Student: A tryptophan, flanked by threonine and arginine, marks the site on our target, a bacterial Ig domain-containing protein from Pseudomonas lalkuanensis.

The target sequence is: MRTTGALGGLLTGIVGILVPSARRYDWGISGTTSRPAGNSIRVEVTSSAGVTPLGTATPAANGTWRVTVSNSSIAPSSNPGATARSAFGTVRTSPVVAQ

The starting 94-residue minibinder is: SSKLLKKIAKDFFDLEDEAYDNNMSDIEFNKKMLDLLEKYFKELNDKKEIKAVEKLKKRIDKAEKNGEEPDEEILEKIEELQAKVIEKAKELAQ

Co-folded model of the target and the binder:
Amino acid sequence: MRTTGALGGLLTGIVGILVPSARRYDWGISGTTSRPAGNSIRVEVTSSAGVTPLGTATPAANGTWRVTVSNSSIAPSSNPGATARSAFGTVRTSPVVAQ
Amino acid sequence: SSKLLKKIAKDFFDLEDEAYDNNMSDIEFNKKMLDLLEKYFKELNDKKEIKAVEKLKKRIDKAEKNGEEPDEEILEKIEELQAKVIEKAKELAQ
Repeated sequence: MRTTGALGGLLTGIVGILVPSARRYDWGISGTTSRPAGNSIRVEVTSSAGVTPLGTATPAANGTWRVTVSNSSIAPSSNPGATARSAFGTVRTSPVVAQ
Repeated sequence: SSKLLKKIAKDFFDLEDEAYDNNMSDIEFNKKMLDLLEKYFKELNDKKEIKAVEKLKKRIDKAEKNGEEPDEEILEKIEELQAKVIEKAKELAQ
């Protein structure tokens, strides 16, 4: 088990426009945790409607985790970001990069 | 332009996603992460951080040869470099 977040900002977010006219998006938020066992990662993003829950992840044994949402109606804000909260209290925020 | 920033973020996400799907070892993951960091610091022409990445690559190789996991300091430095490459790419996109 890792004792710290081994992979830097730990929080990589991308969002892409799947169908521009229908306002459908693919979201991908990933990162790492030093405490994978018994952990859960809650992810929120900044959408056009404000801070919006995106999903949760159970980390793999190697500490990596991801939340992916395909064909979502959640539209990114003009300057989107993601916040990840672990079950053990760690909070990290990173910009989300529009694809 | 934002093209570099988009490419960096996609490559980080794809690597983290691959590591998740394949239960990648810490050594393999950190080696691949350092390769990505070096690639992009070279594109940014950041000689200081290129040298920092090369030094960390050597420390990871040594840990691998000794059958050891990378120590916490190495991992924290990789974390800092990830944040820095994103920050610098964002500055160029402005």

How should I read the substitutions made in this binder?

Tutor: Every structure and outcome here is computed, and none is measured.

Student: Choose a label for phenylalanine 12 to asparagine with leucine 75 to tryptophan: beneficial, detrimental or neutral.

Tutor: Strongly detrimental, by prediction. Binder Phe12, in helix 1, originally rests against target Thr12, while binder Leu75, in helix 4, has no lasting partner. The variant cannot be placed reliably, so neither substitution can be singled out. The start remains the current lead.

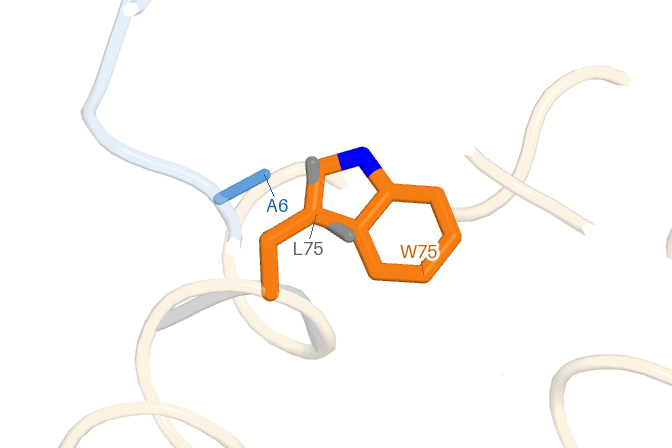
Leucine 75 to tryptophan is overlaid on the earlier pose near target Ala6, with the old side chain gray, the new orange and the target blue. In every panel, a dashed line is a polar contact in that particular model; the discussion ignores those that don't recur across predictions.

Student: Imagine lysine 6 to tyrosine, phenylalanine 13 to asparagine and aspartate 26 to leucine. How would affinity compare?

Tutor: Predicted affinity is lower. In helix 1, binder Phe13 covers target Ile14, Gly28, Ile29 and Ser30; asparagine instead meets target Thr12 and hydrogen-bonds to Ser30. Binder Leu26, in helix 2, forfeits a salt bridge to target Arg2. These losses may outweigh binder Tyr6 gaining target Ile14.

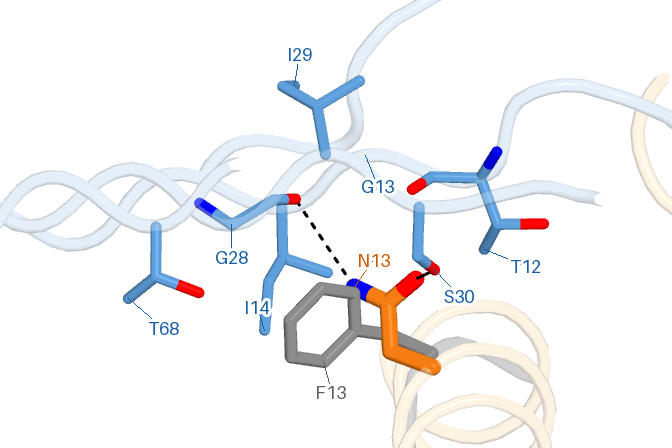
Phenylalanine 13 to asparagine is shown with target Thr12, Ile14 and Gly28 through Ser30.

Student: With alanine 9 to leucine, would the complex be more or less stable?

Tutor: Far less stable in the model. Binder Ala9 sits against target Val97, and leucine leaves no credible arrangement. This part of helix 1 probably lies too close to accept extra bulk.

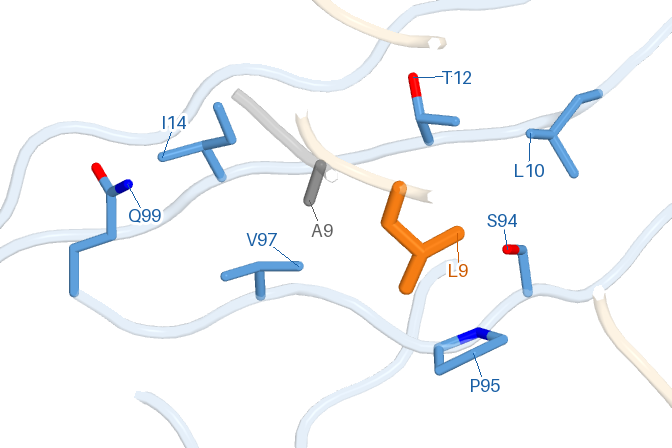
Alanine 9 to leucine appears near target Ile14, Pro95 and Val97.

Student: Does glutamate 16 to leucine, with asparagine 23 to glycine, compromise recognition?

Tutor: No, predicted recognition is about unchanged, and neither is kept. Binder position 16, in helix 1, trades hydrogen bonds to target Thr12, Ser30 and Gly31 for packing against Val15, Ser30 and Gly31, perhaps an even exchange. Binder loop position 23 only grazes the target either way.

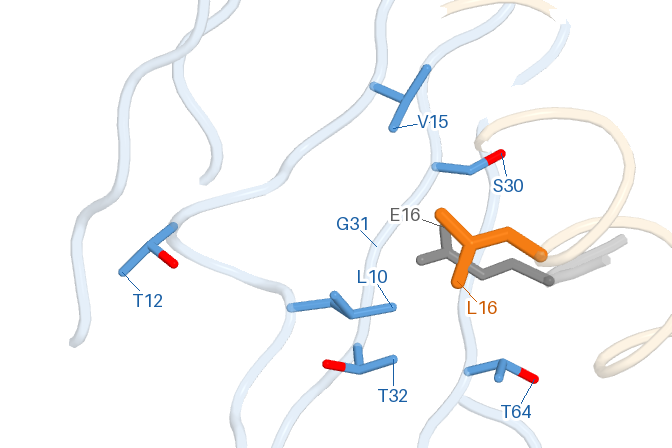
Glutamate 16 to leucine is shown with target Thr12, Val15, Ser30 and Gly31.

Student: I wonder whether lysine 10 to arginine, glutamate 16 to asparagine and aspartate 21 to glutamine make a weaker binder.

Tutor: Stronger, in fact, by prediction, and all three enter the current lead. Binder Asn16, shorter and uncharged, keeps a hydrogen bond to target Ser30. Binder Gln21 gives up a salt bridge to target Arg66, and binder position 10 stays peripheral. These helix 1 contacts do not explain the gain.

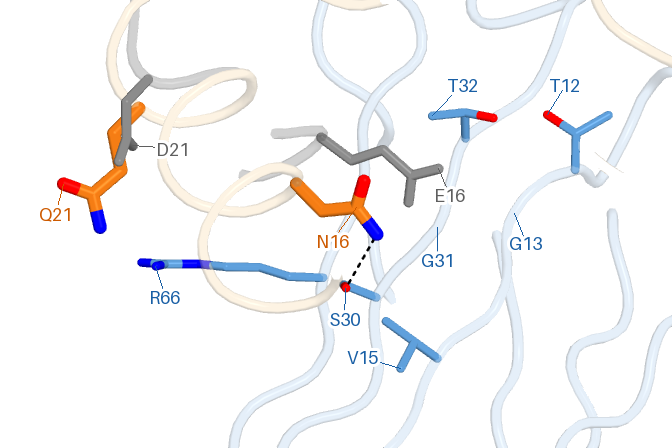
Glutamate 16 to asparagine and aspartate 21 to glutamine appear with target Ser30 and Arg66.

Student: Would phenylalanine 12 to tryptophan bind weaker or stronger?

Tutor: Probably neither; the predictions are roughly equal, so phenylalanine stays. The larger ring meets target Leu10 instead of Val15, and the binder shifts, its Asn16 hydrogen bond moving from target Ser30 to Gly31. The interface seems to absorb the bulk by rearranging.

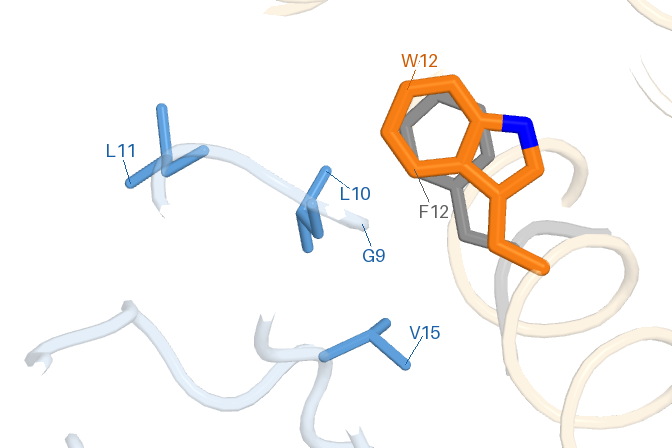
Phenylalanine 12 to tryptophan is shown with target Leu10 and Val15.

Student: Which label fits arginine 10 to tyrosine with phenylalanine 13 to tyrosine?

Tutor: Detrimental, as modelled. Binder Tyr10 gains packing with target Ile17 and a hydrogen bond to Gln99, but binder position 13 loses target Ile17 and Ile29, and helix 4 loses contacts too. A hydroxyl may suit that greasy patch poorly, though this round does not isolate it.

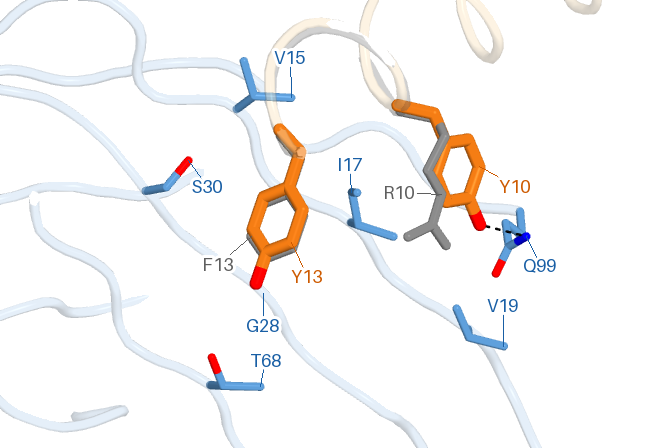
Arginine 10 to tyrosine and phenylalanine 13 to tyrosine appear with target Ile17, Ser30 and Gln99.

Student: Suppose the only difference is aspartate 17 to serine. How does affinity compare?

Tutor: Computed affinity is higher, so serine is carried forward. This helix 1 position surrenders its salt bridge to target Arg66, while binder Gln21 settles against that arginine and binder Phe29 reaches target Thr64. The smaller side chain may let other residues fit more closely.

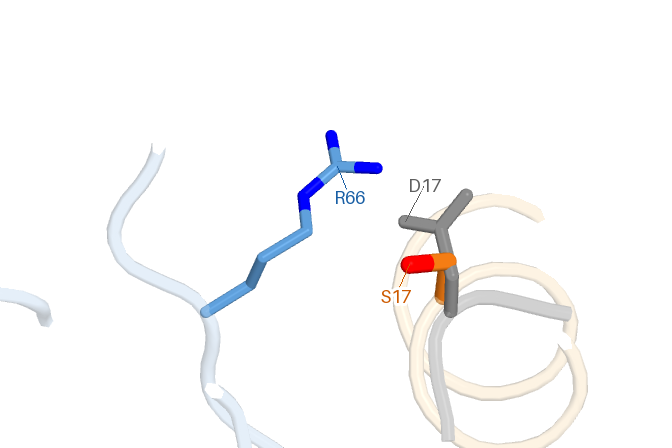
Aspartate 17 to serine is shown beside target Arg66.

Student: Would isoleucine 86 to lysine leave the complex more or less stable?

Tutor: Much less stable, the prediction says. Binder Ile86, in helix 4, lies against target Pro95; lysine merely brushes target Ile14, and the binder moves. A charged, flexible chain is probably a poor partner for the nonpolar proline ring.

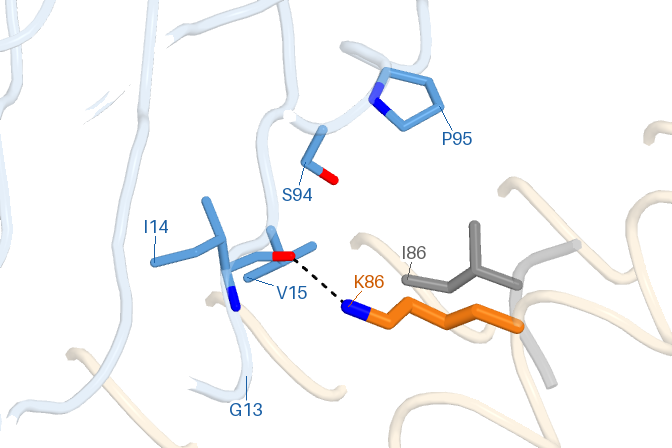
Isoleucine 86 to lysine appears with target Ile14 and Pro95.

Student: Does tyrosine 20 to phenylalanine, with glutamate 79 to aspartate, compromise recognition?

Tutor: No, predicted recognition improves, and both join the current lead. Binder Phe20, in helix 1, still covers target Ala60, Thr64, Trp65 and Arg66, though a backbone hydrogen bond goes. In helix 4, binder Asp79 gains salt bridges to target Arg2 and Arg92 and a hydrogen bond to the Gly13 backbone. Binder Glu80 also pairs with target Arg2. Charge pairing is a plausible cause, but the substitutions come together.

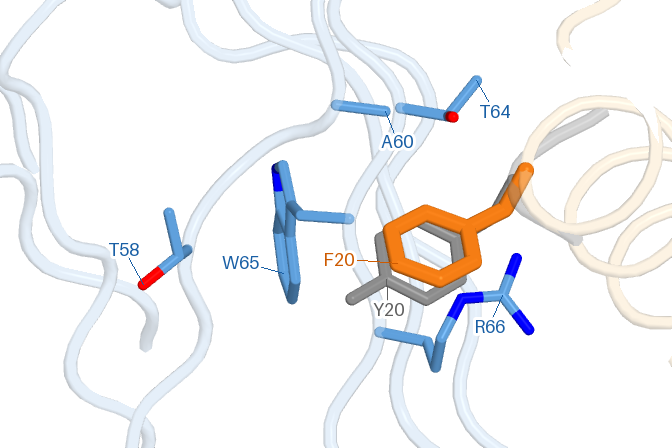
Tyrosine 20 to phenylalanine is shown with target Ala60 and Thr64 through Arg66.

Student: Might phenylalanine 13 to isoleucine make a weaker binder?

Tutor: Yes, far weaker by prediction. The ring spans target Ile17, Gly28, Ile29 and Ser30, whereas isoleucine yields no dependable binding mode. Hydrophobicity alone seems insufficient: a flat ring can lie over glycine in a way a branched chain cannot.

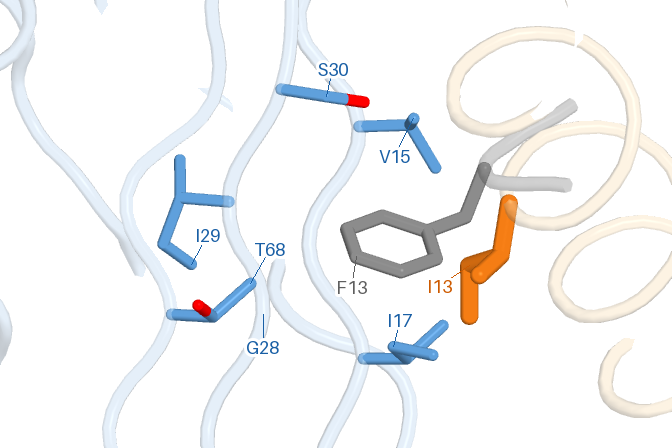
Phenylalanine 13 to isoleucine is overlaid on the earlier pose with target Ile17 and Gly28 through Ser30.

Student: Would alanine 19 to threonine with aspartate 46 to asparagine bind weaker or stronger?

Tutor: Weaker is the expectation. Binder Thr19, in helix 1, keeps the backbone hydrogen bond to target Asn62 and adds contact with Thr64, while binder loop position 46 stays unengaged. However, binder Asp79 and Glu80 lose their bridges to target Arg2, which may explain the decline.

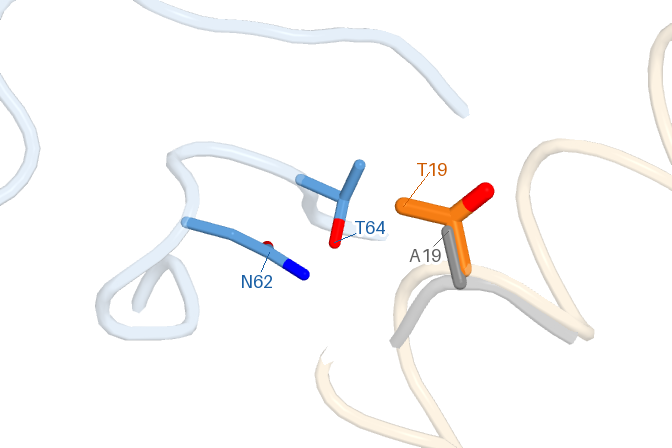
Alanine 19 to threonine appears with target Asn62 and Thr64.

Student: How would you label phenylalanine 20 to lysine with leucine 75 to lysine?

Tutor: Severely detrimental in the model. Binder position 20 leaves the patch around target Trp65, binder position 75 leaves target Leu10, and the binder shifts. Added positive charge may be unwelcome at this arginine-bearing site, though either lysine could be responsible.

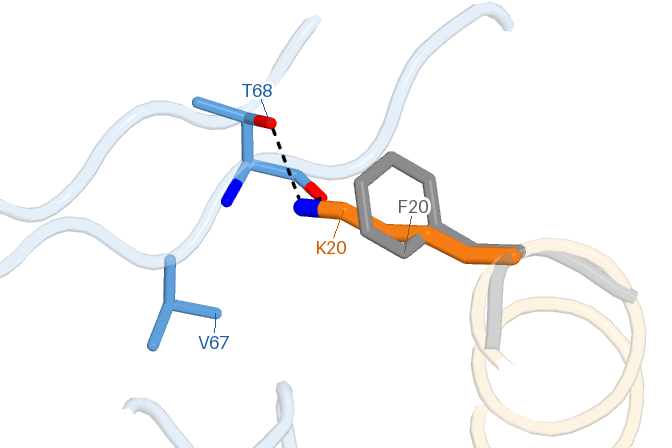
Phenylalanine 20 to lysine is shown near target Val67 and Thr68, with the old binder overlaid on the new pose.

Student: Picture serine 17 to tyrosine, glutamate 76 to tyrosine and glutamine 82 to glycine. What happens to affinity?

Tutor: It is predicted to fall. Binder Ser17 by now hydrogen-bonds to target Arg66, where tyrosine only leans against it. Binder position 76 exchanges target Thr4 and Leu10 for Leu7, and binder Gly82 loses a faint contact and may loosen helix 4. Their shares cannot be separated.

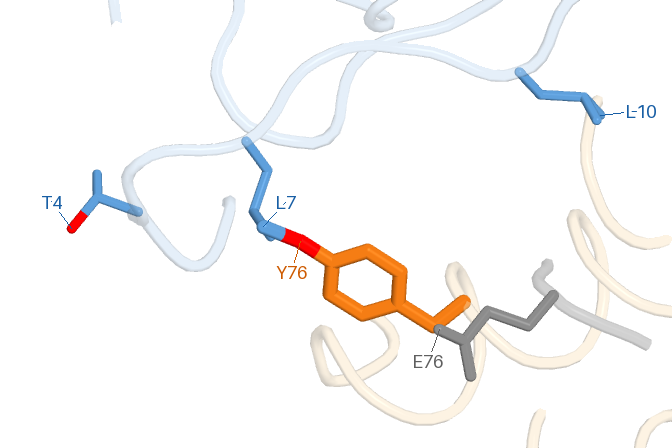
Glutamate 76 to tyrosine appears with target Thr4, Leu7 and Leu10.

Student: With alanine 19 to tyrosine and glutamate 76 to asparagine, is the complex more or less stable?

Tutor: Far less stable, as computed. In the current lead, Ala19 bonds through its backbone to target Asn62, and binder Glu76 touches target Thr4 and Leu10. The variant has no trustworthy placement, so crowding at position 19 is only a guess.

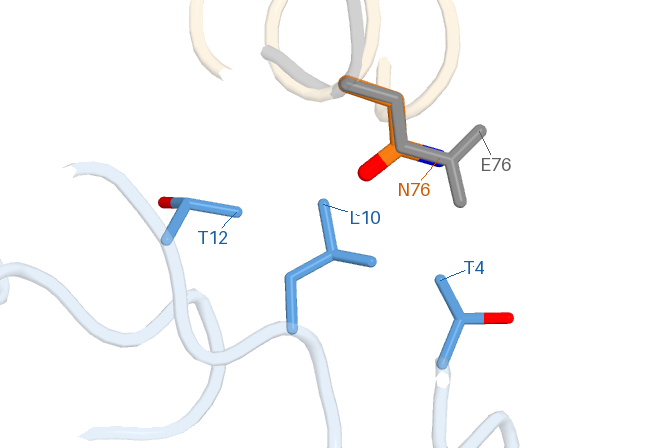
Glutamate 76 to asparagine is overlaid on the earlier pose with target Thr4, Leu10 and Thr12.

Student: Does phenylalanine 20 to serine compromise recognition?

Tutor: No, modelled recognition is essentially unaffected, and phenylalanine stays. Serine replaces the ring's broad packing with a hydrogen bond to target Arg66, while binder Ser17 loses its own. Apparently this position can do without a ring.

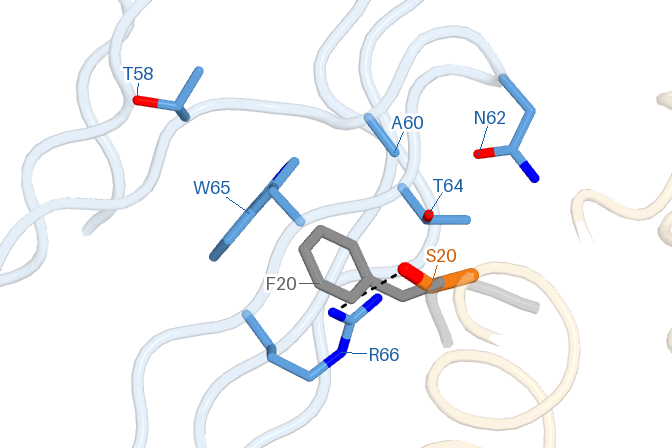
Phenylalanine 20 to serine is shown with target Ala60 and Thr64 through Arg66.

Student: Which design comes out best overall?

Tutor: The binder carrying Arg10, Asn16, Ser17, Phe20, Gln21 and Asp79, predicted to be far better than the start.

Its sequence is: SSKLLKKIARDFFDLNSEAFQNNMSDIEFNKKMLDLLEKYFKELNDKKEIKAVEKLKKRIDKAEKNGEEPDEEILEKIDELQAKVIEKAKELAQ

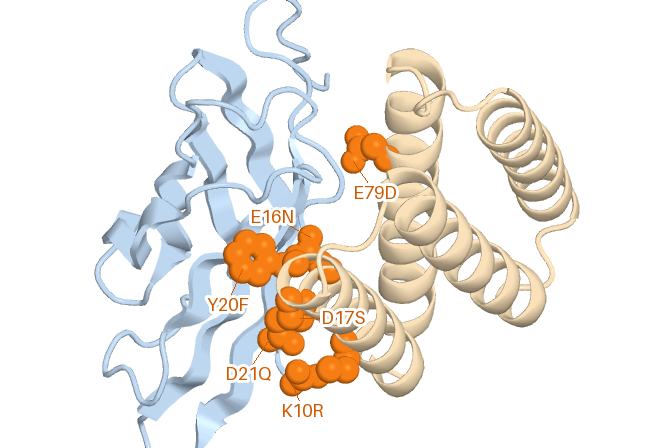
The whole final complex shows the target in pale blue and the binder in pale orange, with side chains that differ from the start as orange spheres.

Student: What does this target want from a binder?

Tutor: The predictions favor an interface carried by helices 1 and 4. Single substitutions argue most clearly for a small Ala9 against target Val97, a flat Phe13 over target Gly28, and a nonpolar Ile86, where lysine forfeits contact with target Pro95. They also favor serine over aspartate at binder position 17, beside target Arg66.

Combined substitutions suggest, less firmly, binder Asn16 beside target Ser30, a small residue at binder position 19, and binder Asp79 facing target Arg2 and Arg92. Binder position 12 tolerates tryptophan, and position 20 accepts phenylalanine or serine. The predictions discourage bulk at 9, replacing the phenylalanine at 13, lysine at 86, and lysines together at 20 and 75.